# Mutations in an antibody Fv directed at RsbW

The target is the serine/threonine-protein kinase RsbW from Ilumatobacter.

Target sequence: MRYLARVAEHVDIEIPLHTRHASTVRAVAAAVCADLGFSVDAIDDLRLGVNEAVALLSDVDAGPEARLKITFEAGEGAVTVRCSRRGVDEEPHADDIDVLAKRILDAVVDEYGIAGGVFTVVKRVAPTS

Starting Fv, numbered sequentially along each chain: VH: DVQLQESGPSLVKPSQTLSLTCSVTGDSVSDNSYSWIRKFPGNRLEYMGYVLYFGAAGYNPSLKSRISITRDTSKNQYYLDLNSVTTEDTATYYCANGRQKYWGQGTLVTVSA VL: DIVLTQSPATLSVTPGNSVSLSCRASQSVGKALHWYQQKSHESPRLLIKYASRLESGIPSRFSGSGSGTDFTLSINSVETEDFGMYFCQQRYDLPLTFGGGTKLEIK

Computed backbone of the complex, before any changes:
């Protein structure tokens, strides 16, 4: 099986910053990965990684103007998800990822981190040779 | 709102297995990780272990040969099994989510003959 | 295992006064140190995350500071509902460990 075409797919969502919206973000992640032909297990893995990012970013006391911004970027055999927030004075930092969250992320995604207020996760399509 | 509730026996005899259930509402055990913590007489807290949302568990080394934490996603529950208990296992047992923001009410388990 | 030593073991205070509670780690935990309150017959309540971040819904009279090995929980103008046990927990490395606790009691 070869990767037949480069598909540059870019999906942006912006929703109110509330933990109740985590399921919406997970559904979009699943849809983006399914369009790329990810296995069910890889889709579940990325979905769980995105859940950790959303949970960390939503774990603040924020007013009704606060927003969660998520960019899904598909291409070159990977999906990159960039999560940030607006309307919250406190910026997230790499030290905010506790050891249990790291155990989860290490198991389910290929790369993750927080830089410049943006939580990024990357899941690669495993080549089938 | 996430709510957690412990259930199980309040009295267990030495050498038996202590089995507890945590029932979760307002969240899915498939979407988050969960933990067991216990508080001994004298107010000492011990983190016992966790189960991740994909089923992998990790345990405090002090307990690793005796402890098992499992889940049932269809019932939205997770479980503690502690084998070969002694009177030193008498404690209040808490379930909590992985971030330890939401806790159950706790259940006192006494180990005595 | 990372050992957390809390001091004092008991702290008596008159309501309205301010107090500081200490937690010291046997090795650096960076800022991965949380504080919990537990009142009689209640479950632990998360107060402070990552040494200094106040949890949602916790009164602003609570604050935390420190990094590495030395951490402080401060209560400015203690109120009667603040009496109870206070625990630190490190989340830097597994197994997660708690301090031995400080009992805050009325003087």
């Amino acid at each position: 099986m070869r990767y037949l075409a480069r598909v540059a797919e870019h999906v942006d969502i912006e929703i109110p910053l509330h933990t109740r919206h985590a399921s919406t973000v997970r559904a979009v992640a699943a849809a983006v990965c399914a369009d790329l032909g990810f296995s069910v297990d890889a889709i579940d893995d990325l979905r769980l990684g995105v859940n950790e990012a959303v949970a960390l970013l939503s774990d603040v006391d924020a007013g009704p103007e606060a927003r969660l911004k998520i960019t899904f970027e598909a291409g070159e055999g990977a999906v990159t998800v960039r999560c940030s927030r607006r309307g919250v004075d406190e910026e997230p930092h790499a030290d905010d990822i506790d050891v249990l969250a790291k155990r989860i992320l290490d198991a389910v995604v290929d790369e993750y981190g927080i830089a410049g207020g943006v939580f990024t996760v990357v899941k690669r399509v495993a080549p089938t040779s | 709102d996430v709510q957690l509730q412990e259930s199980g026996p309040s009295l267990v005899k030495p050498s038996q297995t202590l089995s507890l259930t945590c029932s979760v509402t307002g969240d899915s055990v498939s979407d988050n990780s969960y933990s067991w913590i216990r508080k001994f007489p004298g107010n000492r807290l011990e983190y016992m272990g966790y189960v991740l949302y994909f089923g992998a568990a990790g345990y405090n080394p002090s307990l690793k040969s005796r402890i098992s934490i499992t889940r049932d996603t269809s019932k939205n529950q997770y479980y503690l099994d502690l084998n070969s208990v002694t009177t030193e296992d008498t404690a209040t047992y808490y379930c909590a989510n992985g971030r330890q923001k939401y806790w159950g009410q706790g259940t006192l388990v006494t180990v005595s003959a | 295992d990372i050992v957390l030593t809390q001091s004092p073991a008991t702290l008596s205070v008159t309501p309205g006064n301010s107090v500081s509670l200490s937690c010291r780690a046997s090795q650096s935990v960076g800022k991965a140190l949380h504080w919990y309150q537990q009142k009689s017959h209640e479950s632990p309540r998360l107060l402070i995350k990552y040494a200094s971040r106040l949890e949602s819904g916790i009164p602003s009279r609570f604050s935390g500071s420190g990094s590495g090995t030395d951490f402080t929980l401060s209560i400015n103008s203690v109120e009667t509902e603040d009496f109870g046990m206070y625990f630190c927990q490190q989340r830097y490395d597994l197994p997660l460990t708690f301090g031995g606790g400080t009992k805050l009691e009325i003087k």

All structures and binding effects described here are computed, not measured.

## 1. VH Tyr50, VH Phe54 and VL Leu94

With phenylalanine in place of VH Tyr50, leucine in place of VH Phe54 and tryptophan in place of VL Leu94, the binder is predicted to bind far worse. Originally, VH Tyr50 rests on target Leu100 and hydrogen-bonds to Arg103, VH Phe54 covers target Ile104, Ala107 and Val108, and VL Leu94 meets target Val99. No reliable complex emerges to show which change matters.

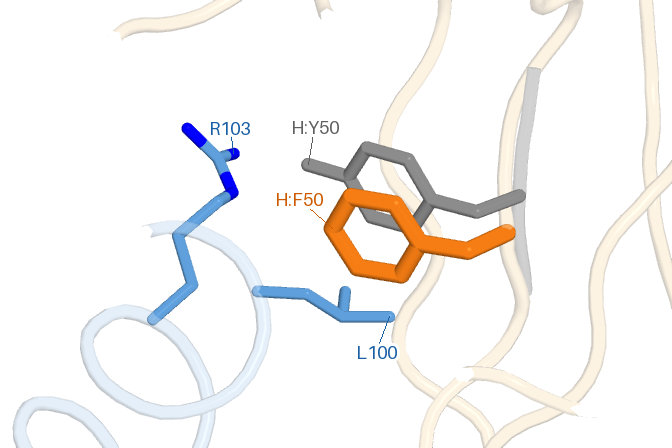
Phenylalanine in place of VH Tyr50 near target Leu100 and Arg103, with the old side chain gray, the new one orange and target residues blue. Each close-up shows one of several predicted models, with close polar atoms joined by dashes; a bond that most other predictions lack is treated as absent in the text.

## 2. VH Tyr50 and VL Leu96

Phenylalanine in place of both VH Tyr50 and VL Leu96 underperforms the running best by a wide predicted margin. The binding mode is again uncertain. The hydroxyl that reaches target Arg103 is gone, and the larger ring at VL 96 may crowd target Val99, which leucine only grazes.

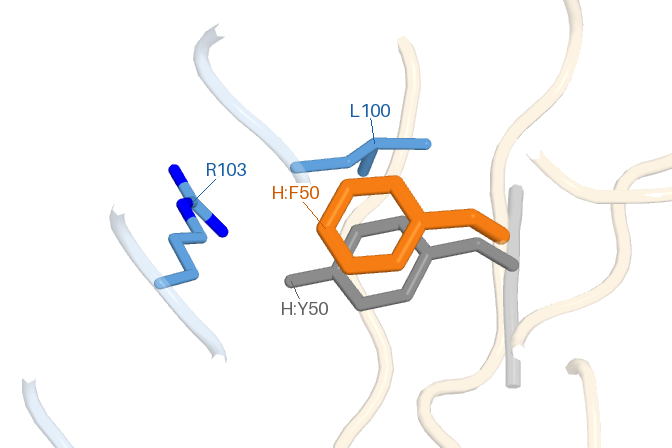
Phenylalanine in place of VH Tyr50, with target Leu100 and Arg103.

## 3. VH Tyr50 and VH Leu52

Our model suggests that isoleucine in place of VH Tyr50, with valine in place of VH Leu52, hinders recognition. The candidate cannot be placed reliably. Smaller, β-branched side chains may fall short of target Leu100 and Ile104, against which the originals sit.

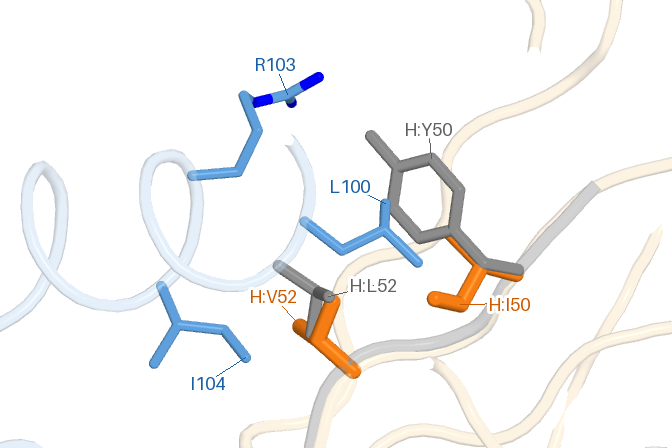
Isoleucine at VH 50 and valine at VH 52, overlaid on the earlier pose near target Leu100, Arg103 and Ile104.

## 4. VL Tyr50 and VL Arg91

With histidine in place of VL Tyr50 and asparagine in place of VL Arg91, the modelled complex forms about as readily. Histidine still lies against target Asp96 but loses tyrosine's hydrogen bond to that backbone and its contact with Asp95. Asparagine trades the salt bridge with target Asp98 for packing there and a hydrogen bond to the Val99 backbone. VH Arg99 takes over the bridge, which may compensate.

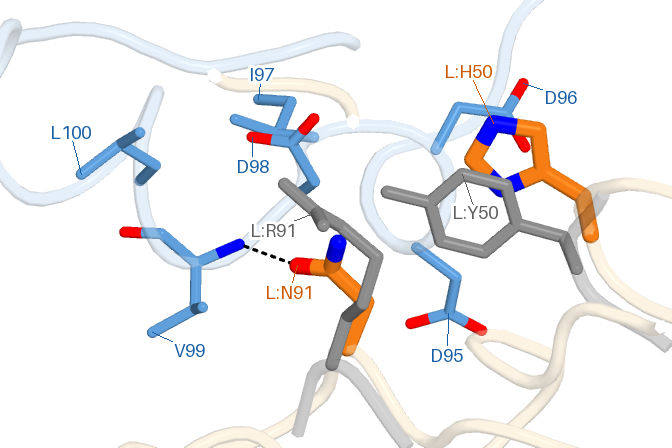
Histidine at VL 50 and asparagine at VL 91, with target Asp95 through Leu100.

## 5. VL Glu55, VL Arg91 and VL Leu96

The candidate with lysine in place of VL Glu55, leucine in place of VL Arg91 and histidine in place of VL Leu96 will presumably bind much more weakly. No dependable pose is found. Lysine could relieve repulsion from target Asp59, but leucine offers no polar partner for Asp98, and histidine may fit poorly beside Val99.

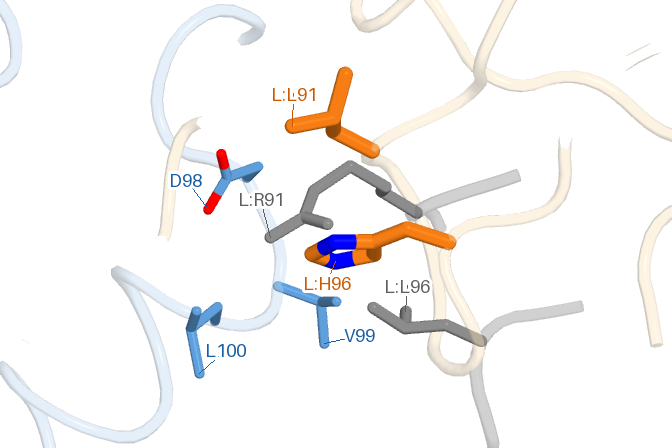
Leucine at VL 91 and histidine at VL 96, with target Asp98, Val99 and Leu100.

## 6. VL Arg53 and VL Leu94

If asparagine is put in place of VL Arg53 and tyrosine in place of VL Leu94, predicted binding is far worse. The arrangement is unresolved. Neutral asparagine cannot reproduce arginine's salt bridges to target Glu90 and Asp96, and an aromatic ring may again be too bulky next to Val99.

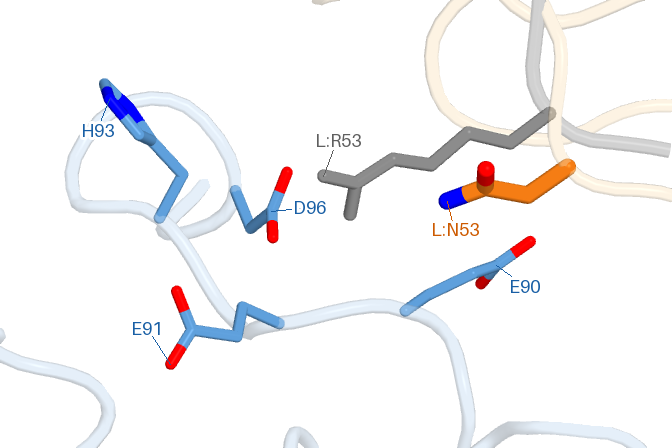
Asparagine in place of VL Arg53, with target Glu90, Glu91, His93 and Asp96.

## 7. VH Asp31 and VL Leu96

Serine in place of VH Asp31, with valine in place of VL Leu96, is computed to perform like the running best. Serine loses the salt bridge to target Arg26 and the backbone hydrogen bond to Asn51, while valine, like leucine, just brushes Val99. The pose moves, and VL Arg53 releases target Asp96. The contacts do not explain why these losses are tolerated.

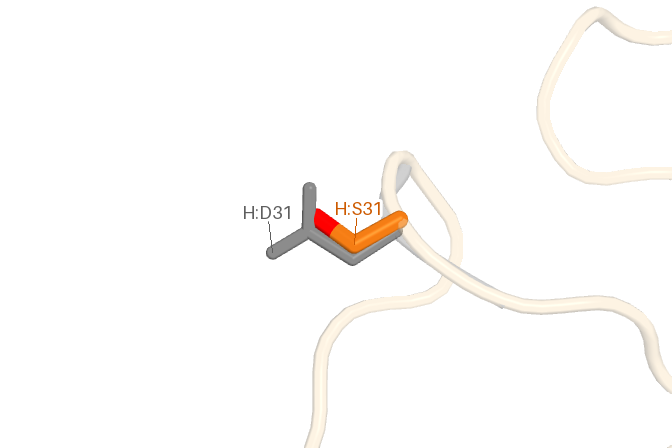
Serine in place of VH Asp31, with the old binder overlaid on the new pose and no target residue near enough to draw.

## 8. VH Ser33, VH Leu52 and VH Tyr53

Our model suggests that glycine in place of VH Ser33, with arginine in place of both VH Leu52 and VH Tyr53, severely hinders recognition. No trustworthy complex results. Serine hardly reaches target Ile104, but leucine packs against it, and tyrosine contacts both Ile104 and Leu48. Charged groups probably suit this hydrophobic patch poorly.

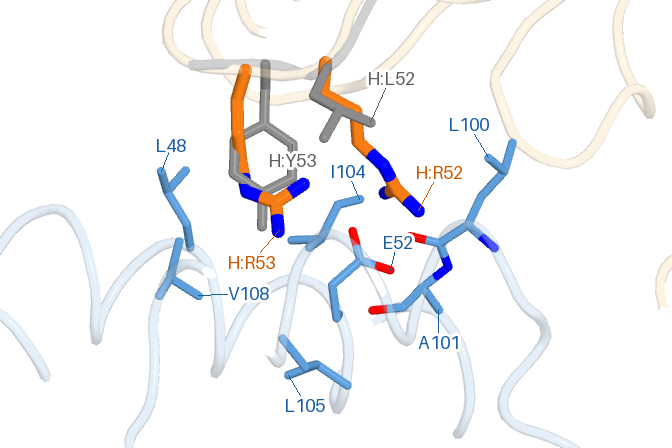
Arginines at VH 52 and VH 53, overlaid on the earlier pose near target Leu48, Glu52, Leu100 and Ile104.

## 9. VH Leu52 and VL Ser56

With serine in place of VH Leu52 and aspartate in place of VL Ser56, the complex is predicted to form far less readily. Its geometry is uncertain. A small polar residue would leave target Ile104 less covered, and aspartate brings like charge toward Asp61, which the original serine skims.

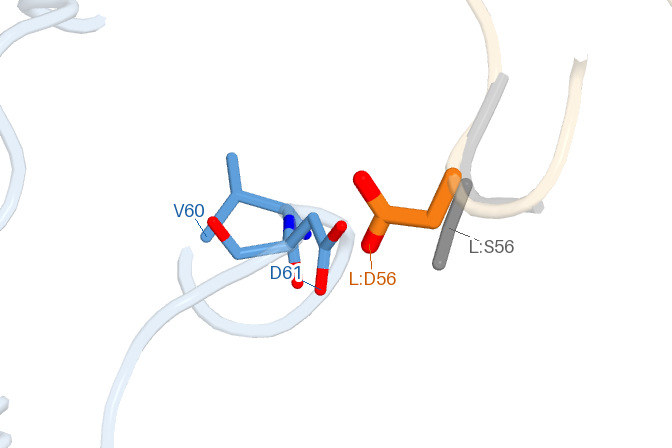
Aspartate in place of VL Ser56, overlaid on the earlier pose near target Val60 and Asp61.

## 10. VH Ser33 and VH Phe54

The candidate with glycine in place of VH Ser33 and tyrosine in place of VH Phe54 will presumably bind on par with the running best. Glycine gives up only a marginal contact. Tyrosine stays on target Ile104 and exchanges Ala107 and Val108 for Leu48, apparently an even trade. The starting Fv remains the running best.

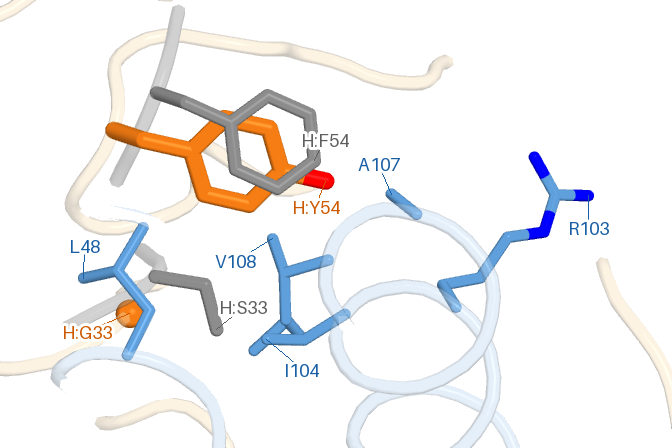
Tyrosine at VH 54 and glycine at VH 33, with target Leu48, Ile104, Ala107 and Val108.

## 11. VH Lys101 and VL Gly30

If arginine is put in place of VH Lys101 and glutamate in place of VL Gly30, the binder is expected to bind better. Lysine scarcely reaches target Asp59, whereas arginine lies against Asp59 and Val60 and forms salt bridges with Asp59 and Asp61. Its broad guanidinium group plausibly suits this acidic loop. VL 30 makes no lasting contact either way, though its effect is not isolated.

Elsewhere, VL Arg53 gains contact with target His93, and VL Glu55 nears the like-charged Glu90. The hydrogen bonds from VH Tyr50 to target Arg103 and from VL Tyr50 to the Asp96 backbone disappear, so neither seems essential. Both mutations are carried forward.

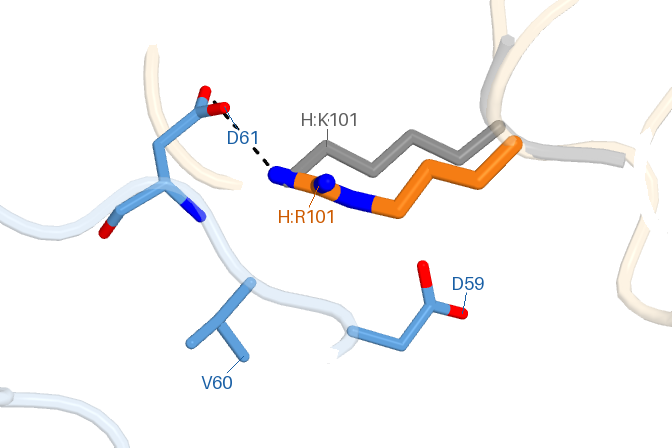
Arginine in place of VH Lys101 near target Asp59, Val60 and Asp61, with the old binder overlaid on the new pose.

## 12. VH Leu52 and VL Ser56

Asparagine in place of both VH Leu52 and VL Ser56 falls far below the running best in the prediction. Leucine now packs against target Leu100 and Ile104, but asparagine only grazes Ile104, again suggesting a need for hydrophobic bulk. VL 56 loses its faint contact with target Asp61. The binder shifts, parting VH Asp31 from target Arg26 and costing VH Arg101 its Asp59 bridge and Val60 contact.

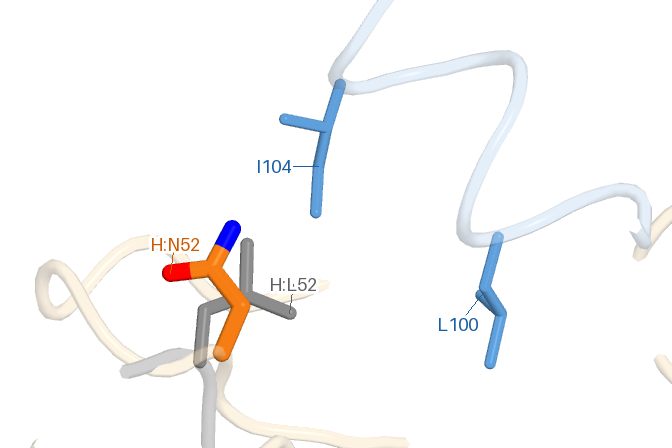
Asparagine in place of VH Leu52, with target Leu100 and Ile104.

## 13. VH Asn32 and VH Tyr53

Our model suggests that glycine in place of VH Asn32, with arginine in place of VH Tyr53, greatly hinders recognition. Glycine drops light contacts with target Thr19 and Ala55. Arginine turns tyrosine's hydrogen bond to target Glu52 into a salt bridge but loses Ile104 and the hydrogen bond to the Leu48 backbone. The pose changes, VH Asp27 swaps target Thr19 for Arg20, and VL Lys49 leaves target Glu90. Charge pairing seems a poor substitute for the ring's fit.

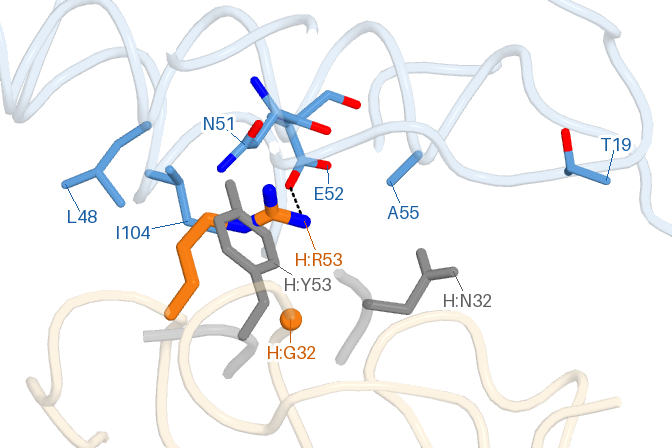
Arginine at VH 53 and glycine at VH 32, with target Thr19, Leu48, Glu52 and Ile104.

## 14. VH Asn32, VH Gly98 and VL Lys31

With threonine in place of VH Asn32, alanine in place of VH Gly98 and serine in place of VL Lys31, the modelled complex forms more readily. Threonine packs against target Thr19, which asparagine only brushes, and alanine newly grazes Leu100. VL 31 has no persistent contact before or after. Added methyl groups may improve the fit, but no single mutation can be credited. All three are carried forward.

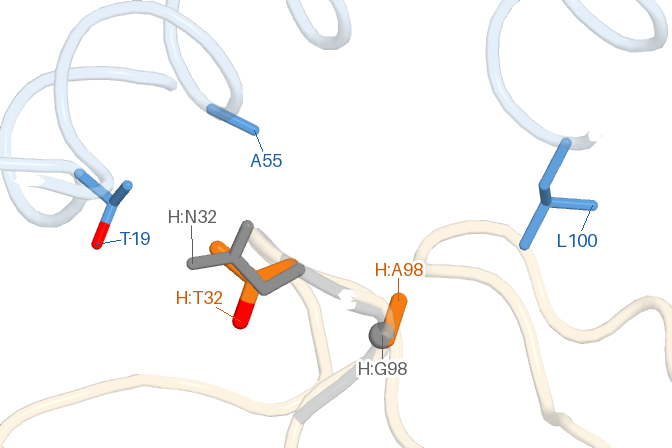
Threonine at VH 32 and alanine at VH 98, with target Thr19, Ala55 and Leu100.

## 15. VH Arg101 and VL Arg91

The candidate with glutamine in place of VH Arg101 and histidine in place of VL Arg91 will presumably bind much more weakly. Glutamine loses hold of target Asp59, Val60 and Asp61. Histidine gives up the Asp98 bridge and makes only a backbone hydrogen bond to target Val99. VH Asp27 and VH Asp31 also leave target Thr19. Since candidate 4 tolerates losing VL Arg91, albeit with a replacement bridge, VH 101 is the likelier cause.

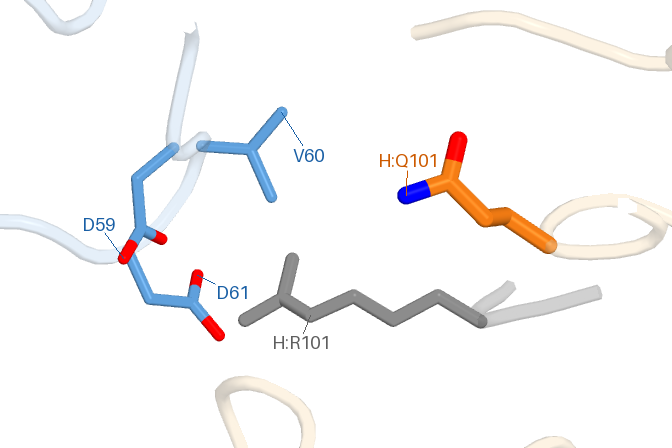
Glutamine in place of VH Arg101, with target Asp59, Val60 and Asp61.

## 16. VH Asp27 and VH Phe54

If asparagine is put in place of VH Asp27 and methionine in place of VH Phe54, predicted binding improves. Asparagine preserves the hydrogen bond to target Thr19. Phenylalanine by now packs only against target Leu48, whereas methionine, perhaps through its flexibility, spans Leu48 and Ile104. VH Tyr53 also gains Ile104, while VH Asp31 loses its packing on target Thr19. Both mutations are kept, their contributions unseparated.

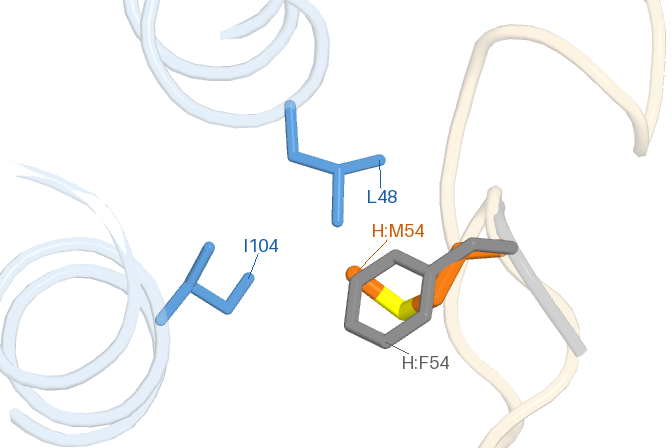
Methionine in place of VH Phe54, with target Leu48 and Ile104.

## The resulting design and the target's preferences

Candidate 16 is the best overall, with a confidently modelled interface and far better predicted binding than the start. It carries VH Asn27, Thr32, Met54, Ala98 and Arg101, plus VL Glu30 and Ser31.

Final Fv: VH: DVQLQESGPSLVKPSQTLSLTCSVTGNSVSDTSYSWIRKFPGNRLEYMGYVLYMGAAGYNPSLKSRISITRDTSKNQYYLDLNSVTTEDTATYYCANARQRYWGQGTLVTVSA VL: DIVLTQSPATLSVTPGNSVSLSCRASQSVESALHWYQQKSHESPRLLIKYASRLESGIPSRFSGSGSGTDFTLSINSVETEDFGMYFCQQRYDLPLTFGGGTKLEIK

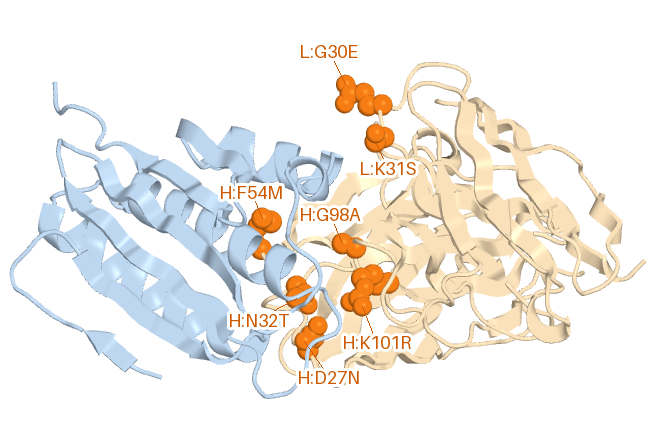
The final complex, with the target pale blue, the binder pale orange and side chains differing from the start as orange spheres.

The predictions favor hydrophobic cover for the target's helical Leu48, Leu100 and Ile104: tyrosine at VH 50 and 53, leucine at VH 52 and methionine at VH 54. They also favor positive charge facing acidic residues, with VH Arg101 at target Asp59 and Asp61, VL Arg53 at Glu90 and Asp96, and an arginine at Asp98. VH Asn27 and Thr32 suit target Thr19, while the bridge from VH Asp31 to target Arg26 appears dispensable.

Because mutations are tested in combination, what to avoid remains an inference. The predictions disfavor smaller or polar residues at VH 52, arginine at VH 53, aromatic rings at VL 94 or 96, and loss of positive charge at VH 101 or VL 53.